# Fitting a minibinder to a tetratricopeptide repeat protein

How can a small protein cover exposed aromatic rings while satisfying the charged groups beside them? Burying a ring is usually favorable, but stripping water from a charge is costly unless a partner replaces it. A site on a tetratricopeptide repeat-containing protein from Noviherbaspirillum humi poses this problem for a 93-residue minibinder. The structures and binding effects described here are plausible, but all are computed rather than measured.

Target sequence: MPTLASYHDRDLARQILLCAAERDPGNALHYLGLGDLCFSEGRLPEAKFNYRFAILLAPRDARGYARLGMAYERSGQYRFARTYYRKARFLSPGVTQYGFAIQRVALKCREDVDNEPY

Starting binder: MSDKEFKKYLKEFGEIIDKDLLEFINAVASGKSKTPFSKKALEANLKLFEIDIEDSDSFSEKQKKQLIKELEKKKKVITKYFKEVEKELKKKK

Predicted complex (target, then binder):
């Protein structure tokens, strides 16, 4: 359960990001920030919603795809996570973390297939 | 993708759309979510699902058509529900 101080800090951060998004609604960074806040709160559908909007506003920014991949991975949706991590790596091949993330979730995809009775 | 794997994927695809979008809209309607509730953001979310299908190299053209059909079915339901929630929120103000 979050503390009162932790709740207040998140509420303030949310207010700042909402004001920024209202002033500059075409800026993907605001929605990446809102997504990260939702992700930290465990509200994964909301996090994904904001990350998808950020991606459509900045389709060549690897960060949106990486974040969506993380949200899918935390949701246990490893095939979807892998798809978005691959997109992030394609856009930013120098970020080695994306390659590690792909390998990590690929093992989970294989385990799901191997564990199915058919 | 094999037909067996695809049938499982198609079911999961439909469930993910419901969980990611319909559950979010429910959270907004109940006051549990403070995320901006805009038609533009919803349309962008639905569009990304479509783009991901079209760009995939994992599906046959027949399989892509089945995914698009499922997406269009979900889109109709979600868009109608979004409008109902949007209308109800305006009434409360």
């Amino acid at each position: 359960m979050p503390t009162l101080a932790s709740y207040h800090d998140r509420d303030l951060a949310r207010q700042i990001l909402l004001c920024a998004a209202e002033r500059d609604p075409g800026n993907a960074l605001h929605y990446l920030g809102l997504g990260d806040l939702c992700f930290s709160e465990g509200r994964l559908p909301e996090a994904k919603f904001n990350y998808r909007f950020a991606i459509l506003l900045a389709p060549r920014d690897a960060r949106g795809y990486a974040r969506l991949g993380m949200a899918y991975e935390r949701s246990g949706q490893y095939r979807f996570a892998r798809t978005y991590y691959r997109k992030a790596r394609f856009l930013s091949p120098g970020v080695t973390q994306y390659g590690f993330a792909i390998q990590r979730v690929a093992l989970k995809c294989r385990e799901d297939v191997d564990n199915e009775p058919y | 993708m094999s037909d067996k794997e695809f049938k499982k994927y198609l079911k999961e695809f439909g469930e993910i759309i419901d969980k990611d979008l319909l559950e979010f809209i429910n959270a907004v309607a109940s006051g549990k979510s403070k995320t901006p509730f805009s038609k533009k953001a919803l349309e962008a979310n639905l569009k990304l699902f479509e783009i991901d299908i079209e760009d995939s190299d994992s599906f046959s053209e027949k399989q892509k058509k089945q995914l698009i059909k499922e997406l269009e079915k979900k889109k109709k339901v979600i868009t109608k529900y979004f409008k109902e929630v949007e209308k109800e929120l305006k009434k409360k103000k």

The binder's first helix runs past target F80, R52 and F49, a loop passes target E46 and L18, and the second helix covers target F49, F53 and L56. Each trial alters the template, meaning the best design so far.

## Trial 1: M1E/K8M/A41F

Binder M1 has no lasting contact, K8 forms a salt bridge with target E116, and A41 rests against target F49 and F53. With these changes, the complex is predicted to be far less stable.

The new phenylalanine additionally reaches target Y31, but M8 loses the salt bridge and E1 finds no partner. Crowding at position 41, the lost charge pair, or both could be responsible.

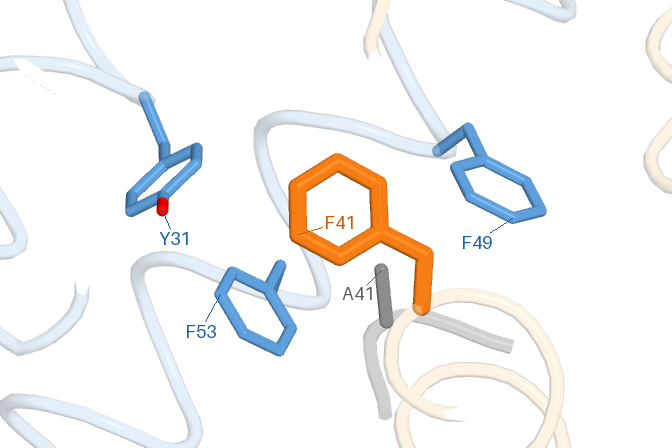
A41F beside target Y31, F49 and F53, with the old side chain gray, the new one orange and target residues blue. In every panel, a dashed line is a polar contact in that particular model; the discussion ignores those that don't recur across predictions.

## Trial 2: A44K/L48I

In the binder's second helix, A44 meets target F53 and L56, while L48 lies against target R52, I55 and L56. Relative to the template, the pair makes the predicted interaction weaker.

Both positions keep their partners, and binder E12 now sits near the similarly charged target D112. Lysine may suit this nonpolar patch poorly, or the branched isoleucine may fit the helix less well.

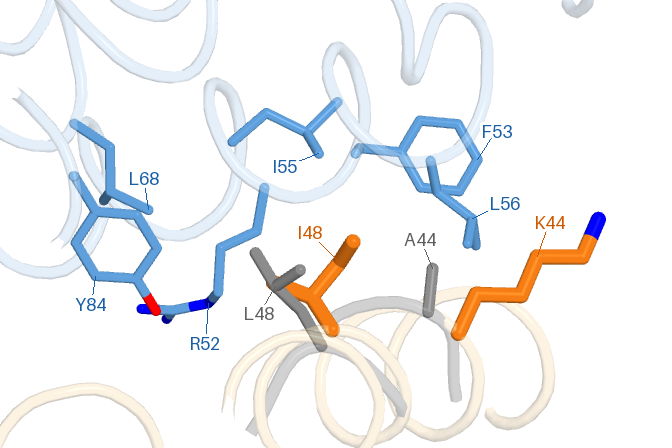
A44K and L48I with target residues including R52, F53, I55 and L56.

## Trial 3: M1Y/L42M

Binder M1 has no steady partner, and L42 in the second helix only grazes target F49. Set against the template, the variant's computed binding is about the same.

Y1 brushes target R79, and M42 settles against target F49. Added contact need not bring a gain, and neither change is kept.

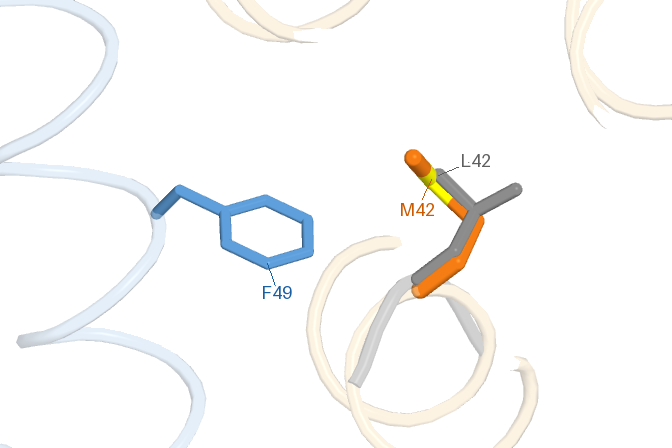
L42M beside target F49.

## Trial 4: I16V/E23K/P36A

Binder I16 nestles among target Y72, Q77 and F80, E23 skims target P45, and the loop's P36 meets target L18 and L34. The variant shows greatly reduced binding in the model.

V16 keeps the same neighbors, K23 leans on target P45, and binder F37 reaches target F49, but A36 makes only glancing contacts. The smaller side chains may fill space less well, and losing proline may loosen the loop.

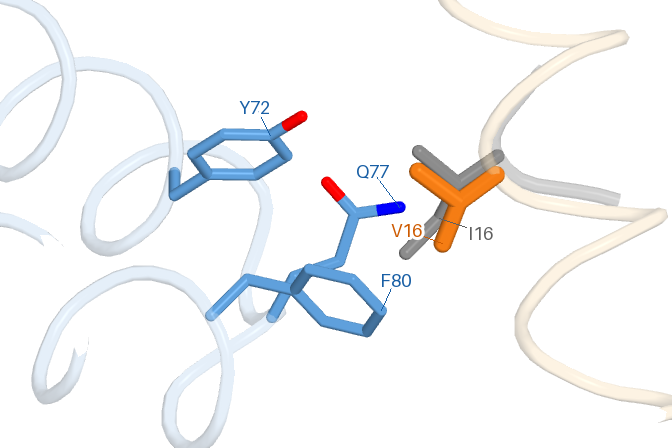
I16V among target Y72, Q77 and F80.

## Trial 5: D20E/A44I

D20, in the binder's first helix, forms salt bridges with target K48 and R52, while A44 faces target F53 and L56. The predicted interaction suffers badly.

E20 retains the bridges and adds a hydrogen bond to target Y72, and I44 keeps alanine's partners. However, target R52 loses its packing against position 20 and its hydrogen bond to binder N45. Either larger side chain might disturb the fit around this arginine.

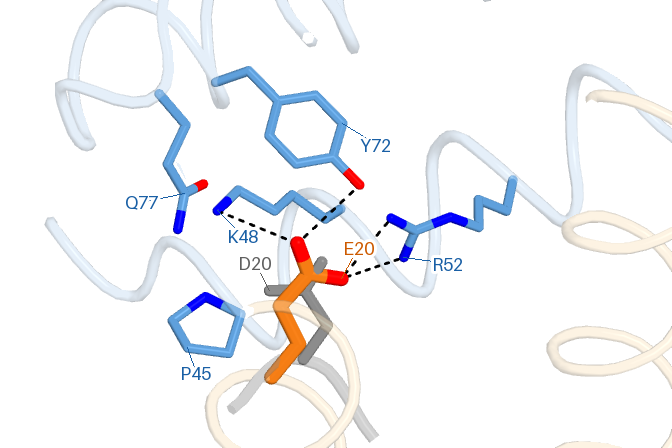
D20E with target residues including K48, R52 and Y72.

## Trial 6: K4E/I51L

Binder K4 has no persistent contact, and I51 lightly touches target L56. If the binder acquires both changes, the complex is expected to be about as stable as before.

E4 remains unpaired and L51 remains marginal, which probably explains the tolerance. The starting design is still the template.

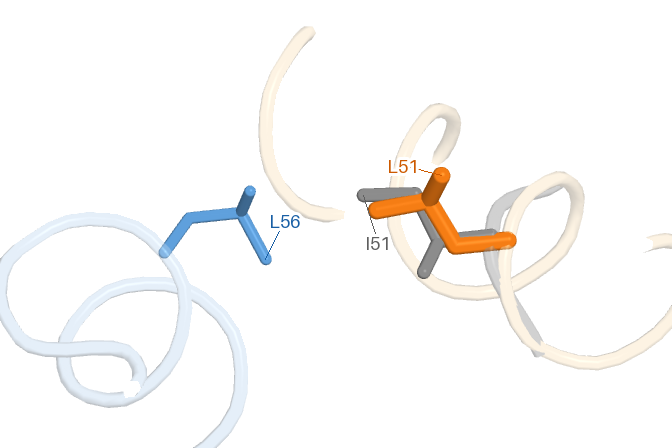
I51L beside target L56.

## Trial 7: S33Y/N45Y

The binder loop's S33 hydrogen-bonds to target E46. N45, in the second helix, hydrogen-bonds to target R52 and the backbone of target F49. Together the changes make the modelled interaction far weaker.

Y33 lies against target R43 and E46, and Y45 against target R52, but those hydrogen bonds vanish, as does binder D20's salt bridge to R52. A bulky ring at position 45 plausibly disrupts this polar network, though Y33 may contribute.

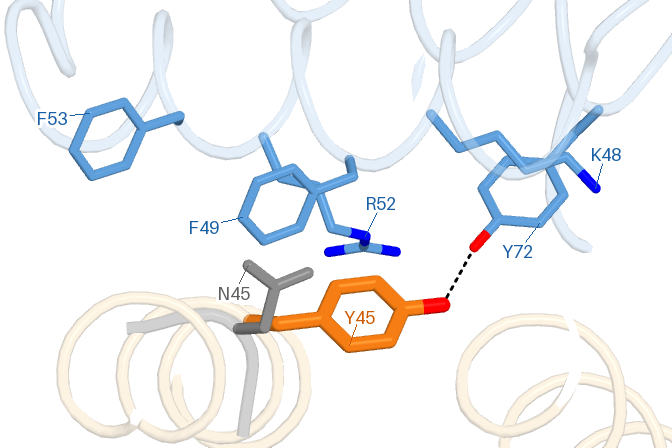
N45Y with target residues including F49, R52 and F53.

## Trial 8: Y9E/F13L

In the binder's first helix, Y9 covers target R79 and F80, and F13 also meets F80. Compared with the template, the variant's predicted binding is superior, and both changes carry forward.

Neither new residue holds a steady contact in this model, and binder I16 loses touch with target Y72. The contacts do not explain the gain.

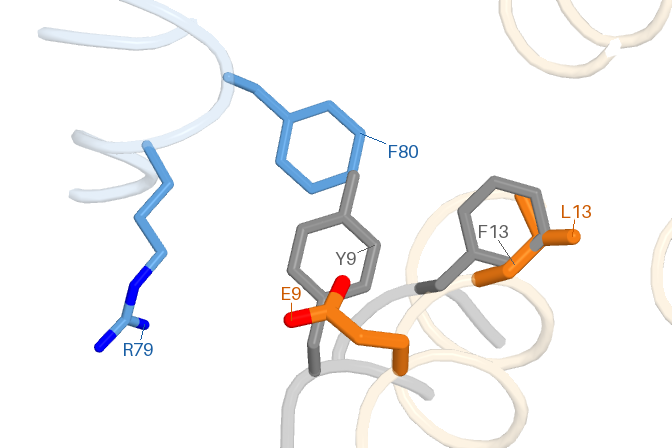
Y9E and F13L near target R79 and F80.

## Trial 9: A44S/N45G

Binder A44 sits on target F53 and L56, next to N45 and its hydrogen bonds to target F49 and R52. The variant shows sharply reduced predicted binding.

S44 keeps only target L56, G45 scarcely reaches target R52, and binder K8 loses its bridge to target E116. Glycine offers no side-chain hydrogen bonds and tends to destabilize helices, which may compound the cost of a polar serine on a nonpolar patch.

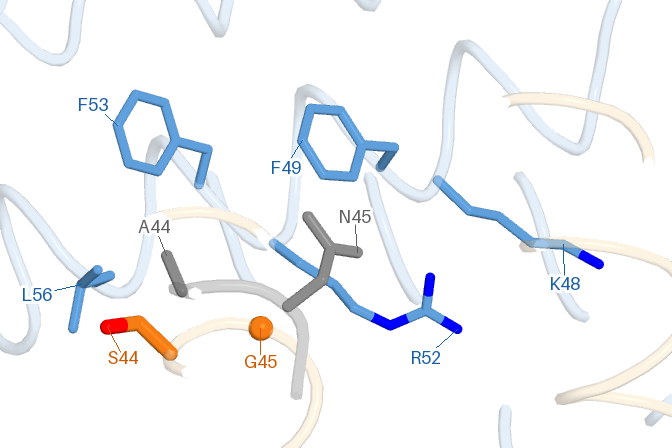
A44S and N45G with target residues including F49, R52, F53 and L56.

## Trial 10: N45M/F49Y

Binder N45 and the binder's own F49 both lie against target R52, with N45 also supplying hydrogen bonds. The computed interaction suffers severely.

The variant cannot be placed reliably, so its contacts are unknown. Methionine, like tyrosine and glycine, cannot reproduce asparagine's compact amide. That suggests a shared cause, although position 45 never changes alone.

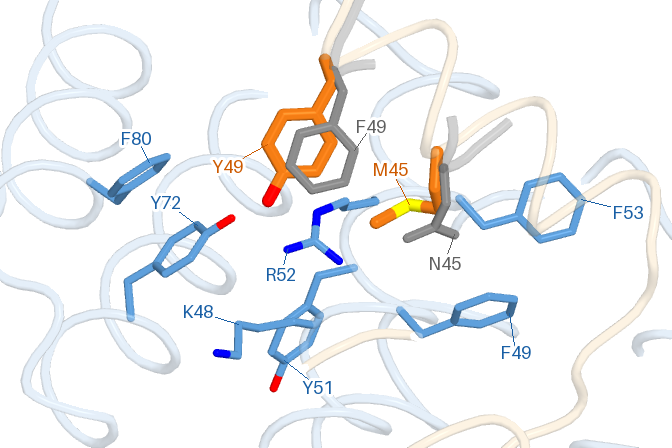
N45M and F49Y, laid onto the template's pose, near target F49, R52 and Y72.

## Trial 11: D3E/S33A

Binder D3 has no regular partner, while S33 hydrogen-bonds to target E46. With these changes, the complex is predicted to be more stable, and the variant becomes the template.

E3 stays free and A33 only brushes target E46, but binder K32 gains a backbone hydrogen bond with target R43. The loop may settle more favorably, even though binder K34 approaches the positive target residues R14 and R43.

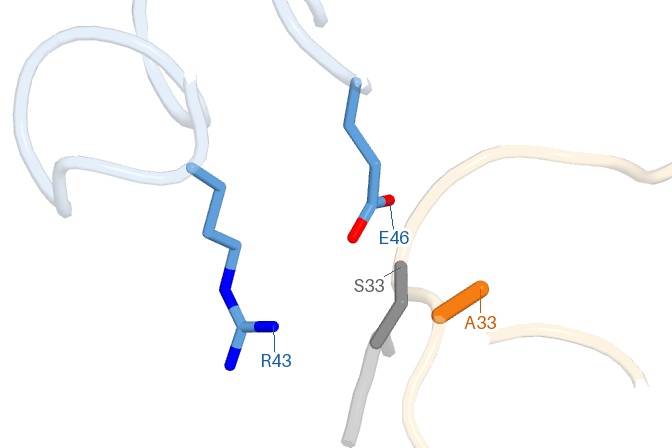
S33A beside target R43 and E46.

## Trial 12: K4R/L21E/D52Q

Binder K4 now grazes target P117 and Y118, L21 rests on target F49, and D52 hydrogen-bonds to target Y84 and pairs with target K87. The changes make the predicted interaction far weaker than the template's.

No dependable binding arrangement emerges. Putting a carboxylate against a phenylalanine ring is a likely cost, as is removing the charge at position 52.

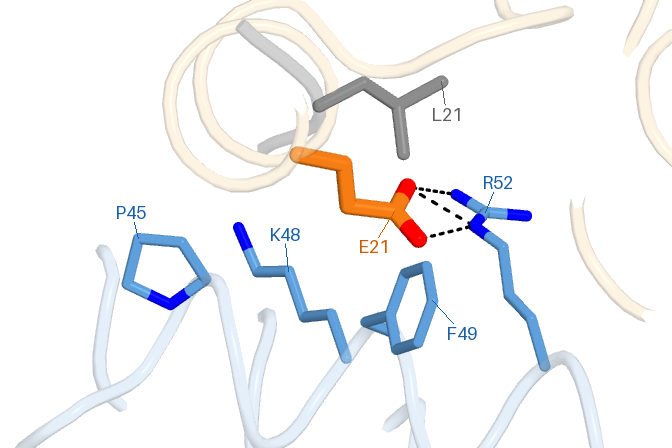
L21E with target P45, K48, F49 and R52.

## Trial 13: E9Y/I25L/F37L

In the current template, binder E9 forms a salt bridge with target R79, while I25 and F37 have no sustained target contact. Set against that template, the variant's modelled binding is superior, so all three changes are kept.

The restored Y9 covers target R79 and F80, binder E12 and L13 gain contact with F80, and binder K4 lies against target E116. Better coverage of the ring may help. Yet tyrosine's removal also accompanies a gain in trial 8, so the companion changes may matter more.

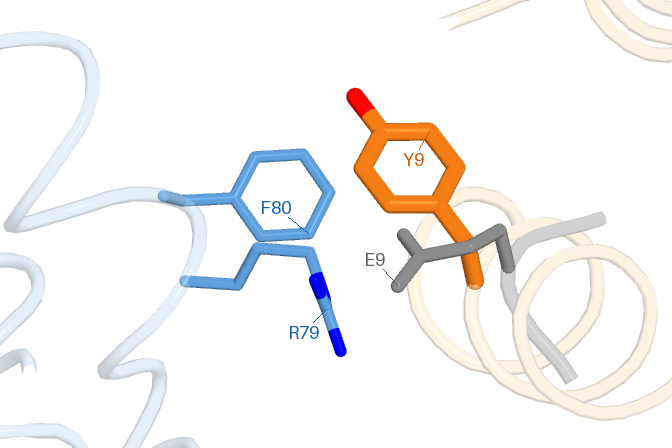
E9Y beside target R79 and F80.

## Trial 14: L13I/P36F

Binder L13 touches target F80, and P36 sits against target L18. The variant shows much poorer computed binding.

Its position on the target is too uncertain to assign contacts. Both alanine and phenylalanine at position 36 accompany large losses, which hints that proline's backbone constraint matters, though neither change is isolated.

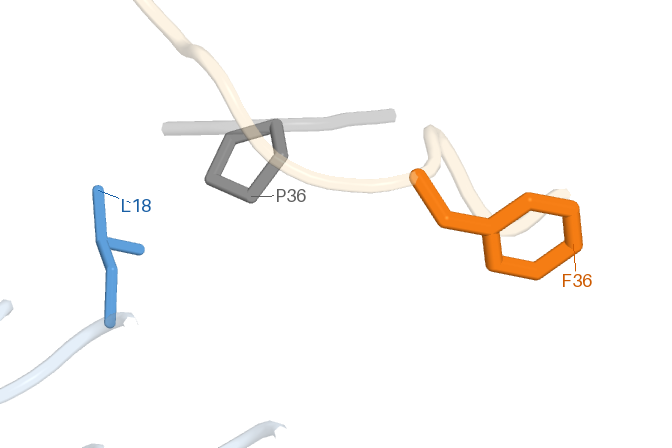
P36F, laid onto the template's pose, beside target L18.

## Trial 15: I16K/A41T

Binder I16 contacts target Y72, Q77 and F80, and A41 contacts target F49 and F53. The predicted interaction suffers heavily.

The binder shifts, K16 finds no stable partner, and binder K4 loses its salt bridge to target E116, while T41 keeps alanine's neighbors. Lysine's charge probably fits poorly where isoleucine lay against aromatic rings, and threonine may add crowding.

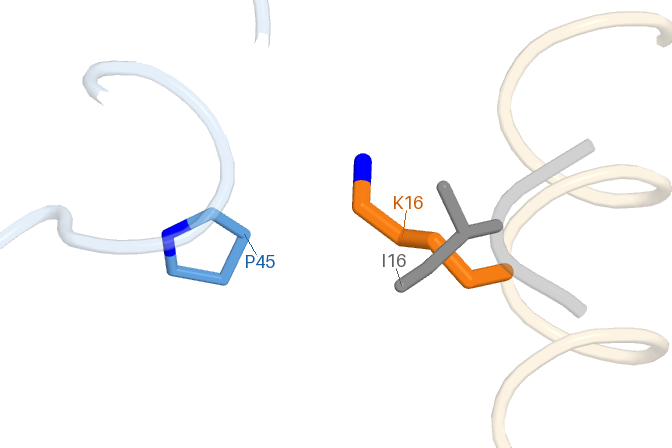
I16K with target P45, the old binder laid onto the new pose.

## Trial 16: A41I/A44S/K47V

Binder A41 and A44 together cover target F49, F53 and L56, and K47 just reaches L56. With all three changes, the complex is expected to be far less stable, and the template stands.

There is no trustworthy pose to inspect. Every replacement tried at positions 41 and 44 is larger than alanine and less helix-favoring, so a poorer fit of this helix is a reasonable guess.

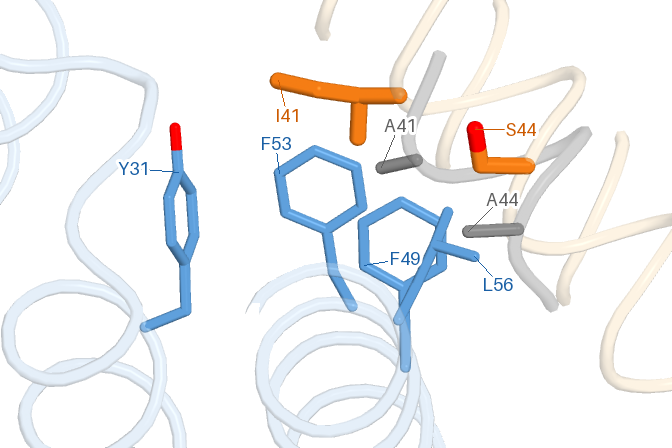
A41I and A44S with target Y31, F49, F53 and L56.

## What this target wants from a binder

The best design comes from trial 13 and is predicted to bind far better than the start. It carries D3E/F13L/I25L/S33A/F37L, with position 9 back to tyrosine.

Final binder: MSEKEFKKYLKELGEIIDKDLLEFLNAVASGKAKTPLSKKALEANLKLFEIDIEDSDSFSEKQKKQLIKELEKKKKVITKYFKEVEKELKKKK

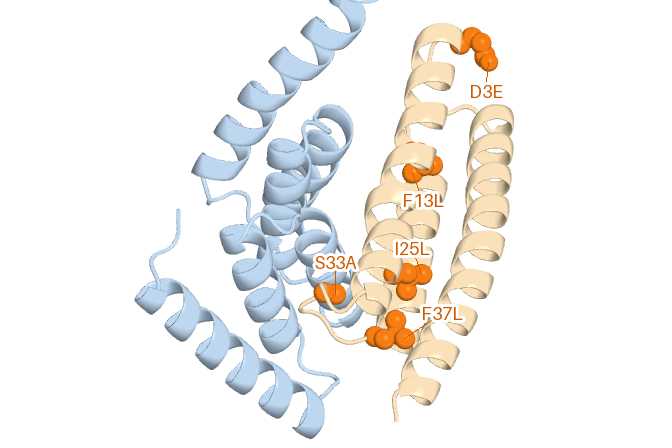
The final complex, with the target pale blue, the binder pale orange and side chains that differ from the start as orange spheres.

The predictions favor nonpolar cover for the target's rings: binder Y9, L13 and I16 around target F80, and binder L21, F24 and L42 against target F49. Position 9 also tolerates glutamate. They favor small alanines at binder positions 41 and 44 against target F53, leucine at 48, and proline at loop position 36.

For polar contacts, they favor binder D20 between target K48 and R52, binder N45 bonded to target R52 and the F49 backbone, and binder D52 beside target Y84 and K87.

They disfavor charge at binder positions 16 and 21, extra bulk at 41 and 44, a longer acid at 20, and replacement of P36 or N45. Because every trial combines changes, these preferences are inferences. The predicted gains all leave this central set intact and adjust the residues around it.